# Nanobody design against an Entamoeba invadens flavodoxin-like protein

The target was the flavodoxin-like domain-containing protein of Entamoeba invadens IP1, possibly a single domain of it.

Target sequence: MSFDDIKQIEQVDFDSTTNQKALIIYYSRNGHSEKIANDLHAAIPSDIVQIQEKDGMNRSSYTNYFTSFSESYLGYDYSSYLKTDNLANIAKYAALVFVGPVWCWDLCAPLKNACKEVLKTVKPTQHVFVALSLGGAGDKGSFEVLKQMFNGKAIVHDDYLSCVESAYASGALKEKFDSFVKRVLKAVEKW

Starting nanobody (VHH), numbered sequentially: QVQLVESGGGSVQPGESLRLSCQASGRGPISLMEAWYRQAPGKQRELVARILFDGSIKYGDSAWGRFTISRDNTRNTVYLQMTSLNVEDTAVYYCNGIWGDEDDPDEFGKYWGRGTQVTVSS

This is the structural model for those sequences.
């Protein structure tokens, strides 16, 4: 078996979901961010994990208006509800792709809390990419929160994917989506 | 979308009272915060009073003890009852708030009224 045969076998095996160089880390309450994360997972050879909160945390649609406002505006901290088991082994990935909704013109608290957990083990050589789901506004401020958290701790890519829900659903964001995917693929090529 | 319309401003003498009203209109608003701010000439805008969805209230330093914020949910109206007015209360008073969109529960809007003038002079 030649060296070139080994390379082809490794590429085929990577499609079988082992030893991936990108990790998609997402939170979704109503499914919009989950669809974006799944679409990215289909386009990028990657592992994917869902940010989860423990039982007792109420993120039902109506209640989450008040809970998310309290987290962003009043400084309430529900980070003790974060499940951390699937966030422990992130240092092996060349690229981390965070996906989540904008709440209250802010990075949603479950994603923000997951970022704090990731920061415990992230390496400065790792690349960070962000995709945000939103109804209308708050993406730039939300990205800046995440960028500030990772400042000096990882390579944060400034050209985040901003997904207004109606534009994403209509296919209007395909060029931006494809460009984002290419940037992630380029980062993992150099790993 | 929410629209805010202030009323009740005007000219009064020191020691008198005024009640400002801010009526919110728009499709099925879910109120998270409603507030009054003011801006006197040459000064920065400052908080006068705010009321949150849970009923908790905060007053700015200049309003403490003299002003009362209240809400009438059946009329979608927030009031600022101002008593013991003095010349330093002369300002444009702005209604401000944050509402959720009933049709899109993950959306919030921040809204400002046009303001209403309060003038206190002898």
């Amino acid at each position: 078996m030649s060296f070139d045969d080994i390379k082809q076998i490794e590429q085929v095996d990577f499609d079988s979901t082992t030893n991936q160089k990108a990790l998609i880390i997402y939170y979704s309450r109503n499914g919009h961010s989950e669809k974006i994360a799944n679409d990215l997972h289909a386009a990028i050879p990657s592992d994917i994990v869902q940010i989860q909160e423990k039982d007792g945390m109420n993120r039902s649609s109506y209640t989450n208006y008040f809970t998310s406002f309290s987290e962003s505006y009043l400084g309430y901290d529900y980070s003790s509800y974060l499940k951390t088991d699937n966030l422990a082994n992130i240092a092996k990935y060349a690229a981390l792709v965070f996906v989540g909704p904008v709440w209250c013109w802010d990075l949603c608290a479950p994603l923000k809390n997951a970022c704090k957990e990731v920061l415990k083990t992230v390496k400065p050589t790792q690349h960070v990419f962000v995709a945000l789901s939103l109804g209308g506004a708050g993406d730039k401020g939300s990205f800046e929160v995440l960028k500030q958290m990772f400042n000096g701790k990882a390579i944060v890519h400034d050209d985040y994917l901003s997904c207004v829900e109606s534009a994403y659903a209509s296919g209007a964001l395909k060029e931006k989506f494809d460009s984002f995917v290419k940037r992630v693929l380029k980062a993992v090529e150099k790993w | 979308q929410v629209q805010l319309v202030e009323s009740g401003g005007g000219s009064v003498q020191p020691g008198e009272s005024l009640r400002l009203s801010c009526q919110a209109s728009g499709r099925g608003p879910i109120s998270l915060m409603e507030a009054w701010y003011r801006q006197a000439p040459g000064k920065q805008r400052e908080l006068v009073a705010r009321i949150l969805f849970d009923g908790s209230i905060k007053y700015g330093d200049s309003a403490w003890g003299r002003f009362t914020i209240s809400r009438d949910n059946t009329r979608n109206t927030v009031y600022l009852q101002m008593t013991s007015l003095n010349v330093e209360d002369t300002a444009v008073y702005y209604c401000n708030g944050i509402w959720g969109d009933e049709d899109d529960p993950d959306e919030f809007g921040k809204y400002w009224g046009r303001g209403t003038q309060v003038t206190v002079s002898s």

All structures, and all gains and losses in binding, were computational estimates rather than measurements.

## 1. Phe53Leu + Glu107Asp + Phe108Pro

Phe53Leu + Glu107Asp + Phe108Pro vs. the starting design (predicted binding): advantage to the starting design. Binder Phe53, in CDR2, had rested against target Phe66 and Phe69. In CDR3, Glu107 had hydrogen-bonded to the backbone of target Gly135, and Phe108 had nestled among target Tyr65, Trp103, Cys104 and Trp105. The candidate could not be placed reliably, perhaps because it lacked those aromatic rings.

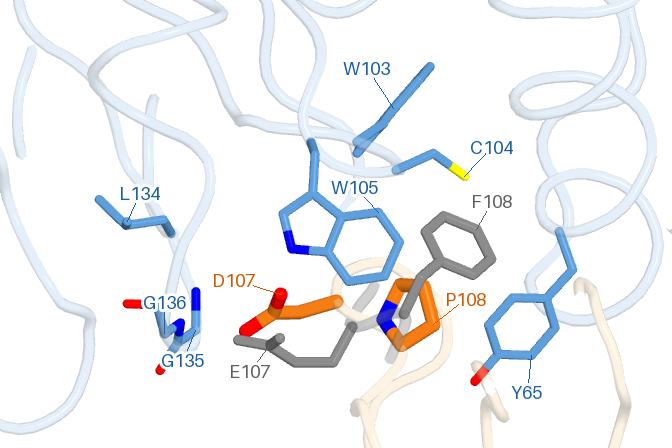
Phe108Pro and Glu107Asp near target Tyr65, Trp103, Trp105 and Gly135, with old side chains gray, new ones orange and target residues blue. These views use one predicted model apiece and draw its polar contacts as dashes; the text follows the consensus of the predictions, so the two can differ.

## 2. Ser31Pro + Gly100Ala

Predicted affinity for Ser31Pro + Gly100Ala: compromised. Binder Ser31 (CDR1) had only grazed target Phe66, and Gly100 (CDR3) target Tyr65. Such light contacts did not explain the candidate's uncertain placement, although both replacements restrict the backbone and could have reshaped a loop.

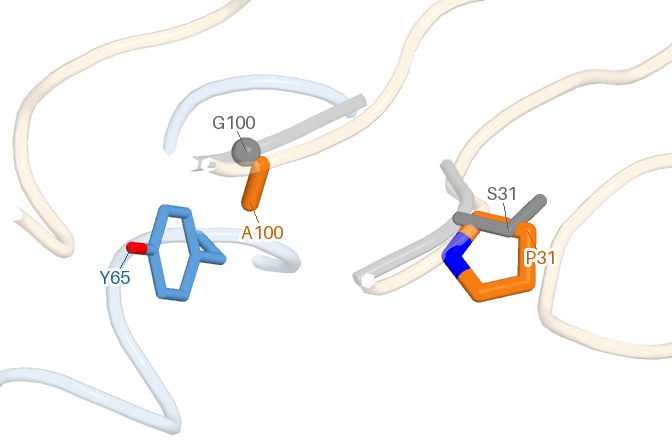
Gly100Ala and Ser31Pro, with target Tyr65.

## 3. Leu32Phe

The Leu32Phe variant showed poorer predicted binding. Binder Leu32, in CDR1, had fitted against target Tyr65, Phe66 and Phe69, and no dependable binding position emerged with phenylalanine. Despite the aromatic surroundings, a larger, rigid ring apparently fitted less well than leucine.

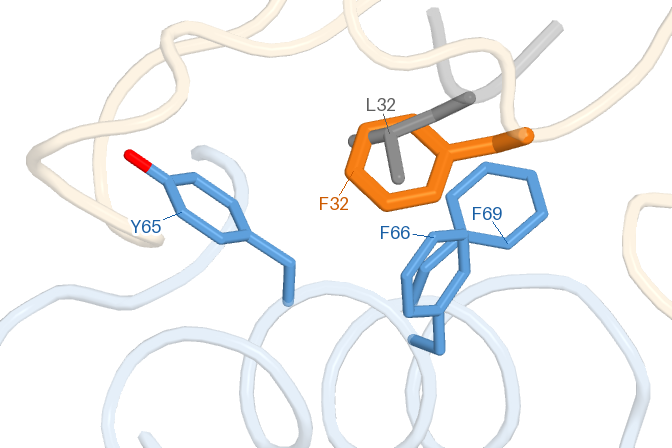
Leu32Phe beside target Tyr65, Phe66 and Phe69.

## 4. Asp104Tyr + Glu107Asp + Lys110Arg

Against Asp104Tyr + Glu107Asp + Lys110Arg, the working design held the advantage in predicted binding. Binder Asp104 had made a backbone hydrogen bond with target Tyr65 while lying near the like-charged target Glu165. Binder Glu107 had reached target Gly135, and binder Lys110 had leaned on target Trp105. Any relief of charge repulsion seemed insufficient, and the unresolved complex left the cause open.

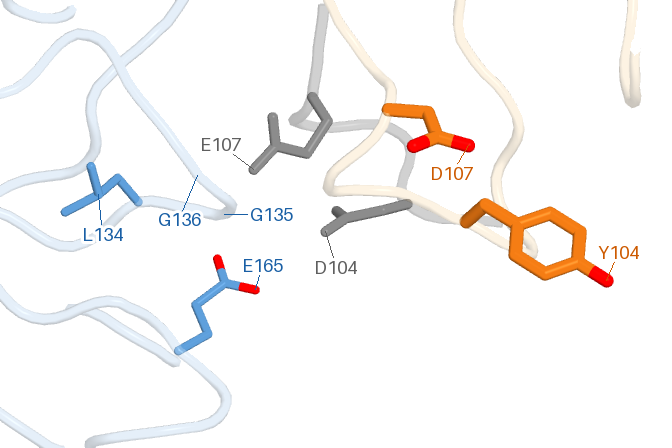
Glu107Asp and Asp104Tyr laid onto the earlier design's pose, with target Gly135 and Glu165.

## 5. Phe108Gln

Phe108Gln fell into the compromised class for predicted affinity. The binder's ring had been lodged among target Tyr65, Trp103, Cys104 and Trp105, and with glutamine the complex became uncertain. A flexible polar amide was probably a poor substitute for a broad hydrophobic face.

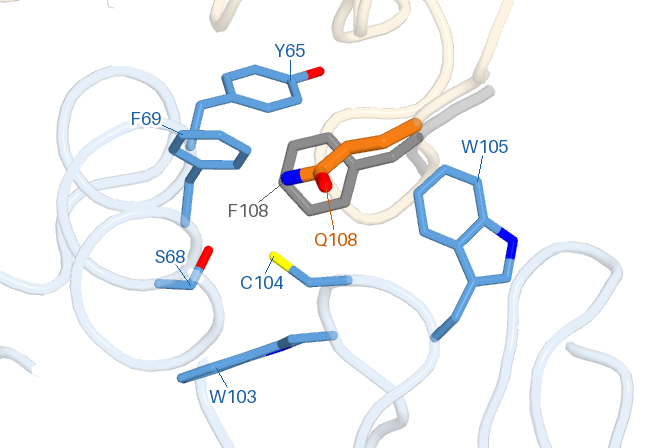
Phe108Gln among target Tyr65, Phe69, Trp103, Cys104 and Trp105.

## 6. Asp101Glu + Glu107Arg

The Asp101Glu + Glu107Arg variant showed better predicted binding and became the working design. Binder Glu101 kept the backbone hydrogen bond with target Tyr65. Binder Arg107 gave up glutamate's bond to target Gly135 and only brushed that residue and Tyr65. The contacts did not account for the gain, though a positive charge may have suited an acidic CDR3 lying near target Glu165.

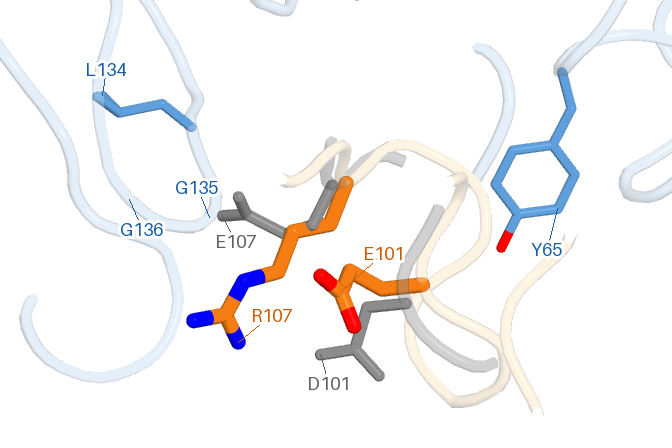
Glu107Arg and Asp101Glu, with target Tyr65 and Gly135.

## 7. Asp104Asn + Phe108Ile

Asp104Asn + Phe108Ile vs. the working design (predicted binding): a large advantage to the working design. The candidate found no convincing position on the target. Neutralizing binder Asp104 near target Glu165 might have eased repulsion, but isoleucine also removed the ring that had met target Tyr65, Trp103 and Trp105. The two effects could not be separated.

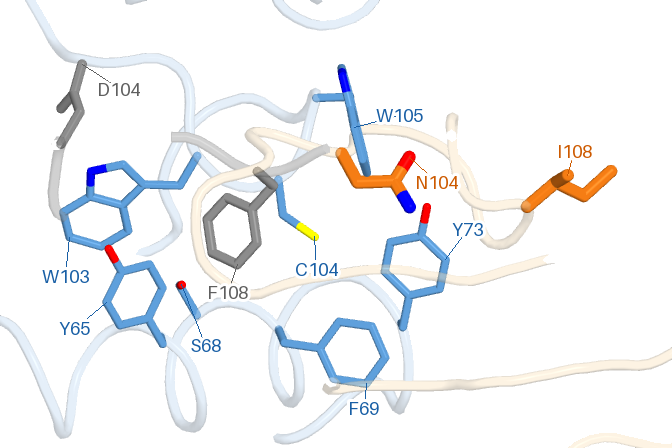
Phe108Ile and Asp104Asn laid onto the earlier design's pose, with target Tyr65, Trp103 and Trp105.

## 8. Ser31Pro + Leu52Val + Pro105Leu

Predicted affinity for Ser31Pro + Leu52Val + Pro105Leu: improved, and all three were carried forward. Binder Pro31 still grazed target Phe66, and binder Val52 retained leucine's contacts with target Phe69 and Leu74. Binder Pro105 had lain against target Arg29, Ser61 and Tyr65, whereas leucine lightly met target Asn30, His32, Tyr65 and Glu165.

Binder Leu32 gained packing against target Tyr65, while binder Asp104 lost its backbone bond to that tyrosine. Removing proline may have let CDR3 settle differently, but no replacement could be credited alone.

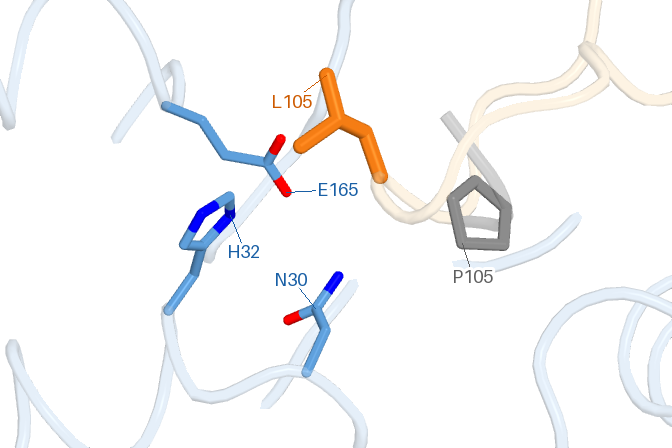
Pro105Leu, with the old binder laid onto the new pose, near target Asn30, His32 and Glu165.

## 9. Phe53Arg + Asp103Glu

The Phe53Arg + Asp103Glu variant showed much poorer predicted binding, and its placement was unreliable. Arginine put a charge where binder Phe53 had met target Phe66 and Phe69. Glutamate lengthened binder Asp103, which had hydrogen-bonded with target Ser61 and Tyr65. Either could have spoiled the fit.

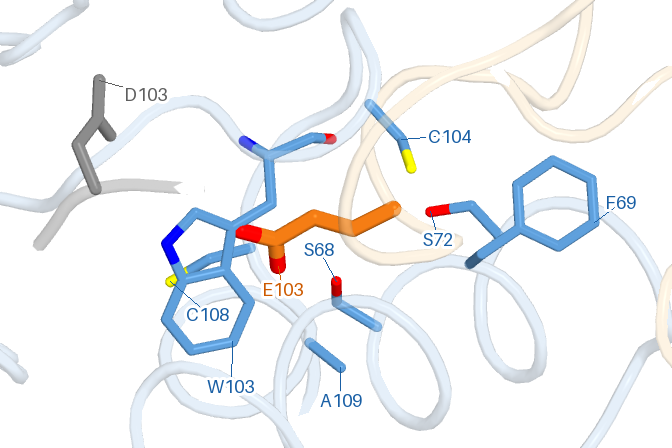
Asp103Glu laid onto the earlier design's pose, with target Ser68, Phe69 and Trp103.

## 10. Leu32Asp + Gly109Arg

Against Leu32Asp + Gly109Arg, the working design had a wide advantage in predicted binding. No clear complex emerged. Burying a carboxylate where binder Leu32 had met target Tyr65, Phe66 and Phe69 was probably costly. Arginine also added bulk where binder Gly109 had skimmed target Trp105.

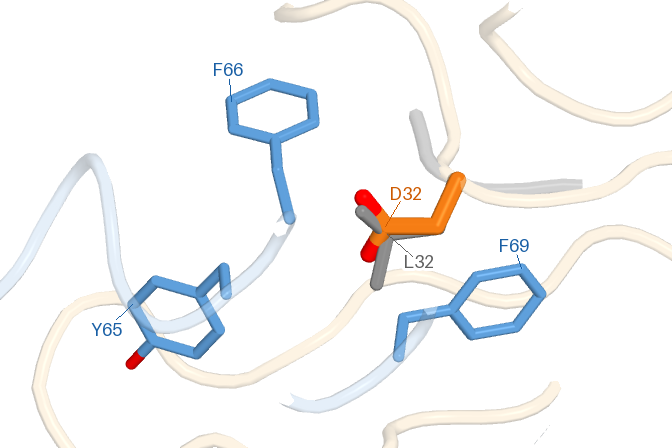
Leu32Asp laid onto the earlier design's pose, beside target Tyr65, Phe66 and Phe69.

## 11. Asp104Trp

Predicted affinity for Asp104Trp: severely compromised. By this stage binder Asp104 formed a salt bridge with target Arg29 and backbone hydrogen bonds with target Arg29 and Asn30. The candidate could not be positioned with confidence, plausibly because tryptophan removed the charge pairing and crowded a polar site.

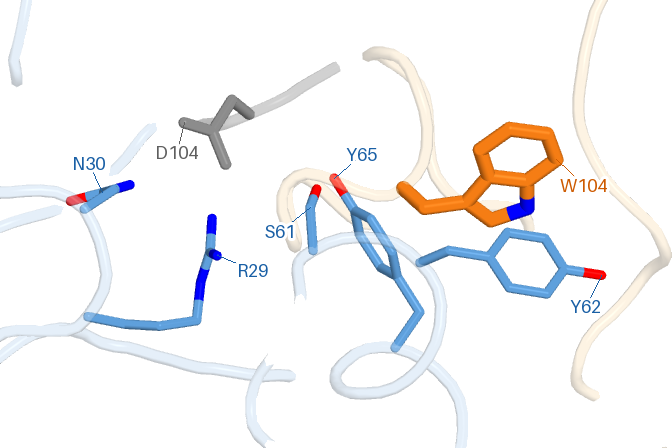
Asp104Trp laid onto the earlier design's pose, near target Arg29, Asn30 and Ser61.

## 12. Met33Ser + Gly109Asp

The Met33Ser + Gly109Asp variant showed far poorer predicted binding. Binder Ser33 still met target Phe69, as methionine had, and binder Asp109 skimmed target Trp105, as glycine had. The contacts thus left the loss unexplained, although both replacements put polar groups beside aromatic rings.

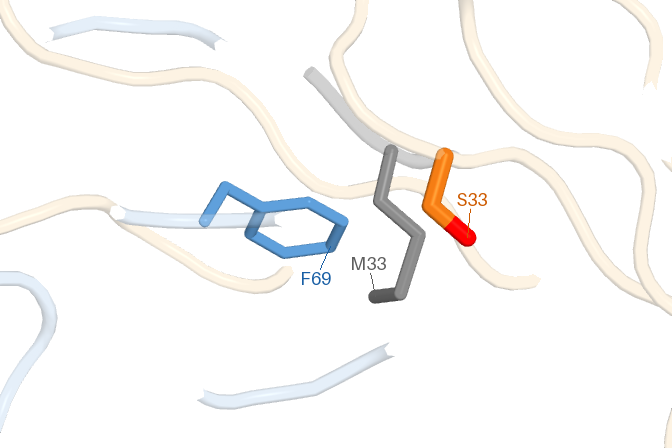
Met33Ser beside target Phe69.

## 13. Pro29Phe

Pro29Phe vs. the working design (predicted binding): advantage to the variant, which was carried forward. Neither residue at this binder position held a steady contact with the target. The benefit may have been indirect, with CDR1 freed from proline's backbone constraint.

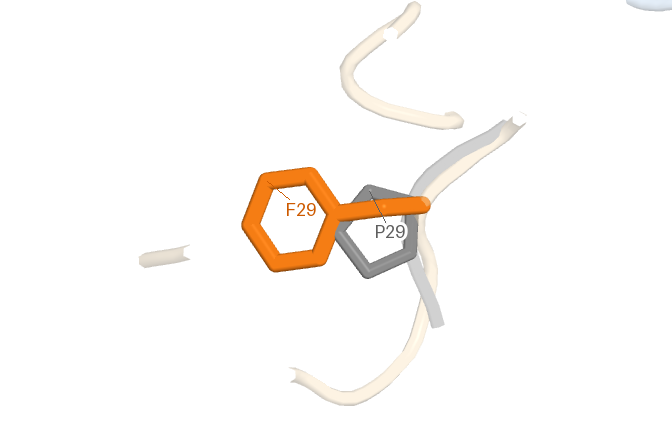
Pro29Phe, with no target residue close enough to be drawn.

## 14. Asp104Gln + Phe108Ile

Predicted affinity for Asp104Gln + Phe108Ile: sharply compromised. Binder Gln104 exchanged aspartate's salt bridge to target Arg29 and hydrogen bonds with target Asn30 and Ser61 for a backbone bond with target Tyr65. Binder Ile108 kept target Cys104 and Trp105 and reached Tyr73, but lost Tyr65 and Trp103.

Binder Leu105 gained contact with target Tyr65, while binder Met33, Ile98 and Asp103 lost contacts with target Phe69, Tyr73 and Tyr65, respectively. The disturbance appeared to spread across the interface.

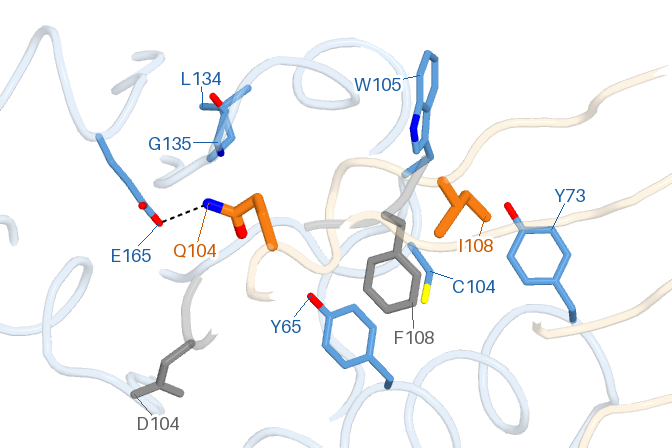
Phe108Ile and Asp104Gln, with target Tyr65, Tyr73, Cys104 and Trp105.

## 15. Leu32Ile + Phe53Val

The Leu32Ile + Phe53Val variant showed much poorer predicted binding and had no trustworthy placement. Both original binder residues had pressed against target Phe66 and Phe69. The replacements were still hydrophobic, so their branching near the backbone, or valine's shorter reach, may have been the difficulty.

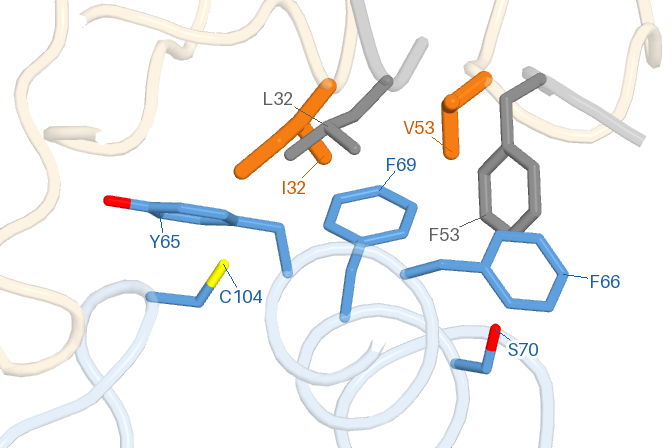
Leu32Ile and Phe53Val beside target Tyr65, Phe66 and Phe69.

## 16. Gly100Ala + Glu101Asp

Against Gly100Ala + Glu101Asp, predicted binding strongly favored the working design. Binder Gly100 had grazed target Tyr65, and binder Glu101 had made a backbone bond with it. The candidate's position was unresolved. Aspartate had made that same bond earlier, and Gly100Ala had also featured in candidate 2, hinting that the loop needed glycine there.

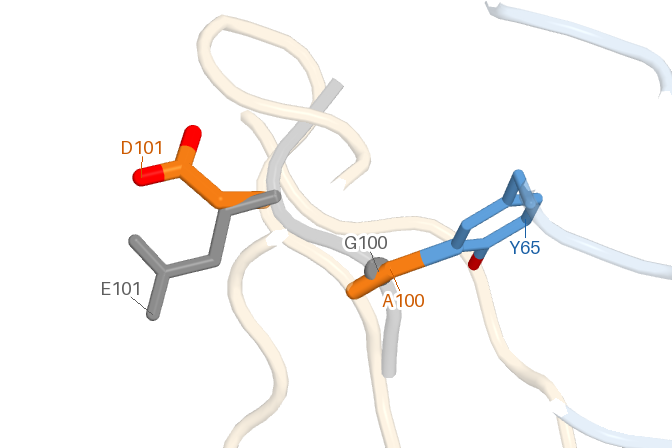
Gly100Ala and Glu101Asp near target Tyr65.

## 17. Gly28Ile + Glu34Met

Predicted affinity for Gly28Ile + Glu34Met: improved, and both were kept. Neither CDR1 position steadily contacted the target before or after, but CDR3 contacts shifted. Binder Arg107 gained a salt bridge with target Glu165. The backbone bond with target Tyr65 passed from binder Glu101 to Glu102. Binder Asp103 traded a hydrogen bond with target Tyr65 for one with target Ser61, to which binder Asp104 lost a bond. This suggested an indirect effect on loop arrangement.

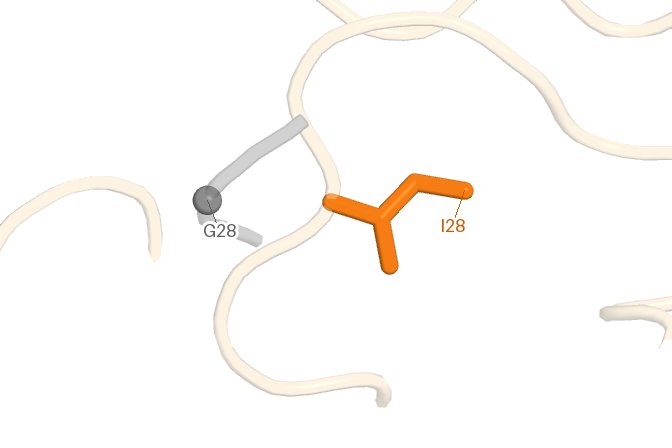
Gly28Ile, with the old binder laid onto the new pose and no target residue close enough to be drawn.

## Final design

Candidate 17 was the best overall, with a confidently modelled interface and far better predicted binding than the start. It carried Gly28Ile + Pro29Phe + Ser31Pro + Glu34Met + Leu52Val + Asp101Glu + Pro105Leu + Glu107Arg.

Final sequence: QVQLVESGGGSVQPGESLRLSCQASGRIFIPLMMAWYRQAPGKQRELVARIVFDGSIKYGDSAWGRFTISRDNTRNTVYLQMTSLNVEDTAVYYCNGIWGEEDDLDRFGKYWGRGTQVTVSS

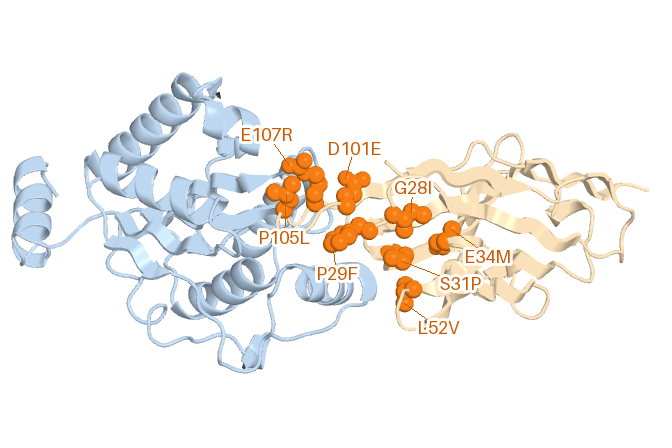
The final complex, with the target pale blue, the binder pale orange and side chains that differ from the start as orange spheres.

## What the predictions favored

The predictions favored hydrophobic cover for the target's helical patch of Tyr62, Tyr65, Phe66 and Phe69, supplied by binder Phe29, Ile30, Leu32, Met33, Val52 and Phe53. Binder Phe108 fitted among target Tyr65, Trp103, Cys104 and Trp105, with binder Ile98 and Lys110 also meeting that last tryptophan. Shape seemed to matter: every candidate replacing binder Leu32, Phe53 or Phe108 fared worse, even with hydrophobic substitutes.

At the polar edge, the models favored complementary charges: binder Asp104 and Asp106 facing target Arg29 and Asn30, and binder Arg107 facing target Glu165. Gains came with changes around the hydrophobic core that left its main side chains intact.

The clearest binder changes to avoid, each tested alone, were an aromatic ring at 32, a polar amide at 108 and a bulky neutral residue at 104. On weaker evidence from combined replacements, the predictions also favored keeping binder Gly100 and Gly109 and keeping new charges off the target's aromatic patch.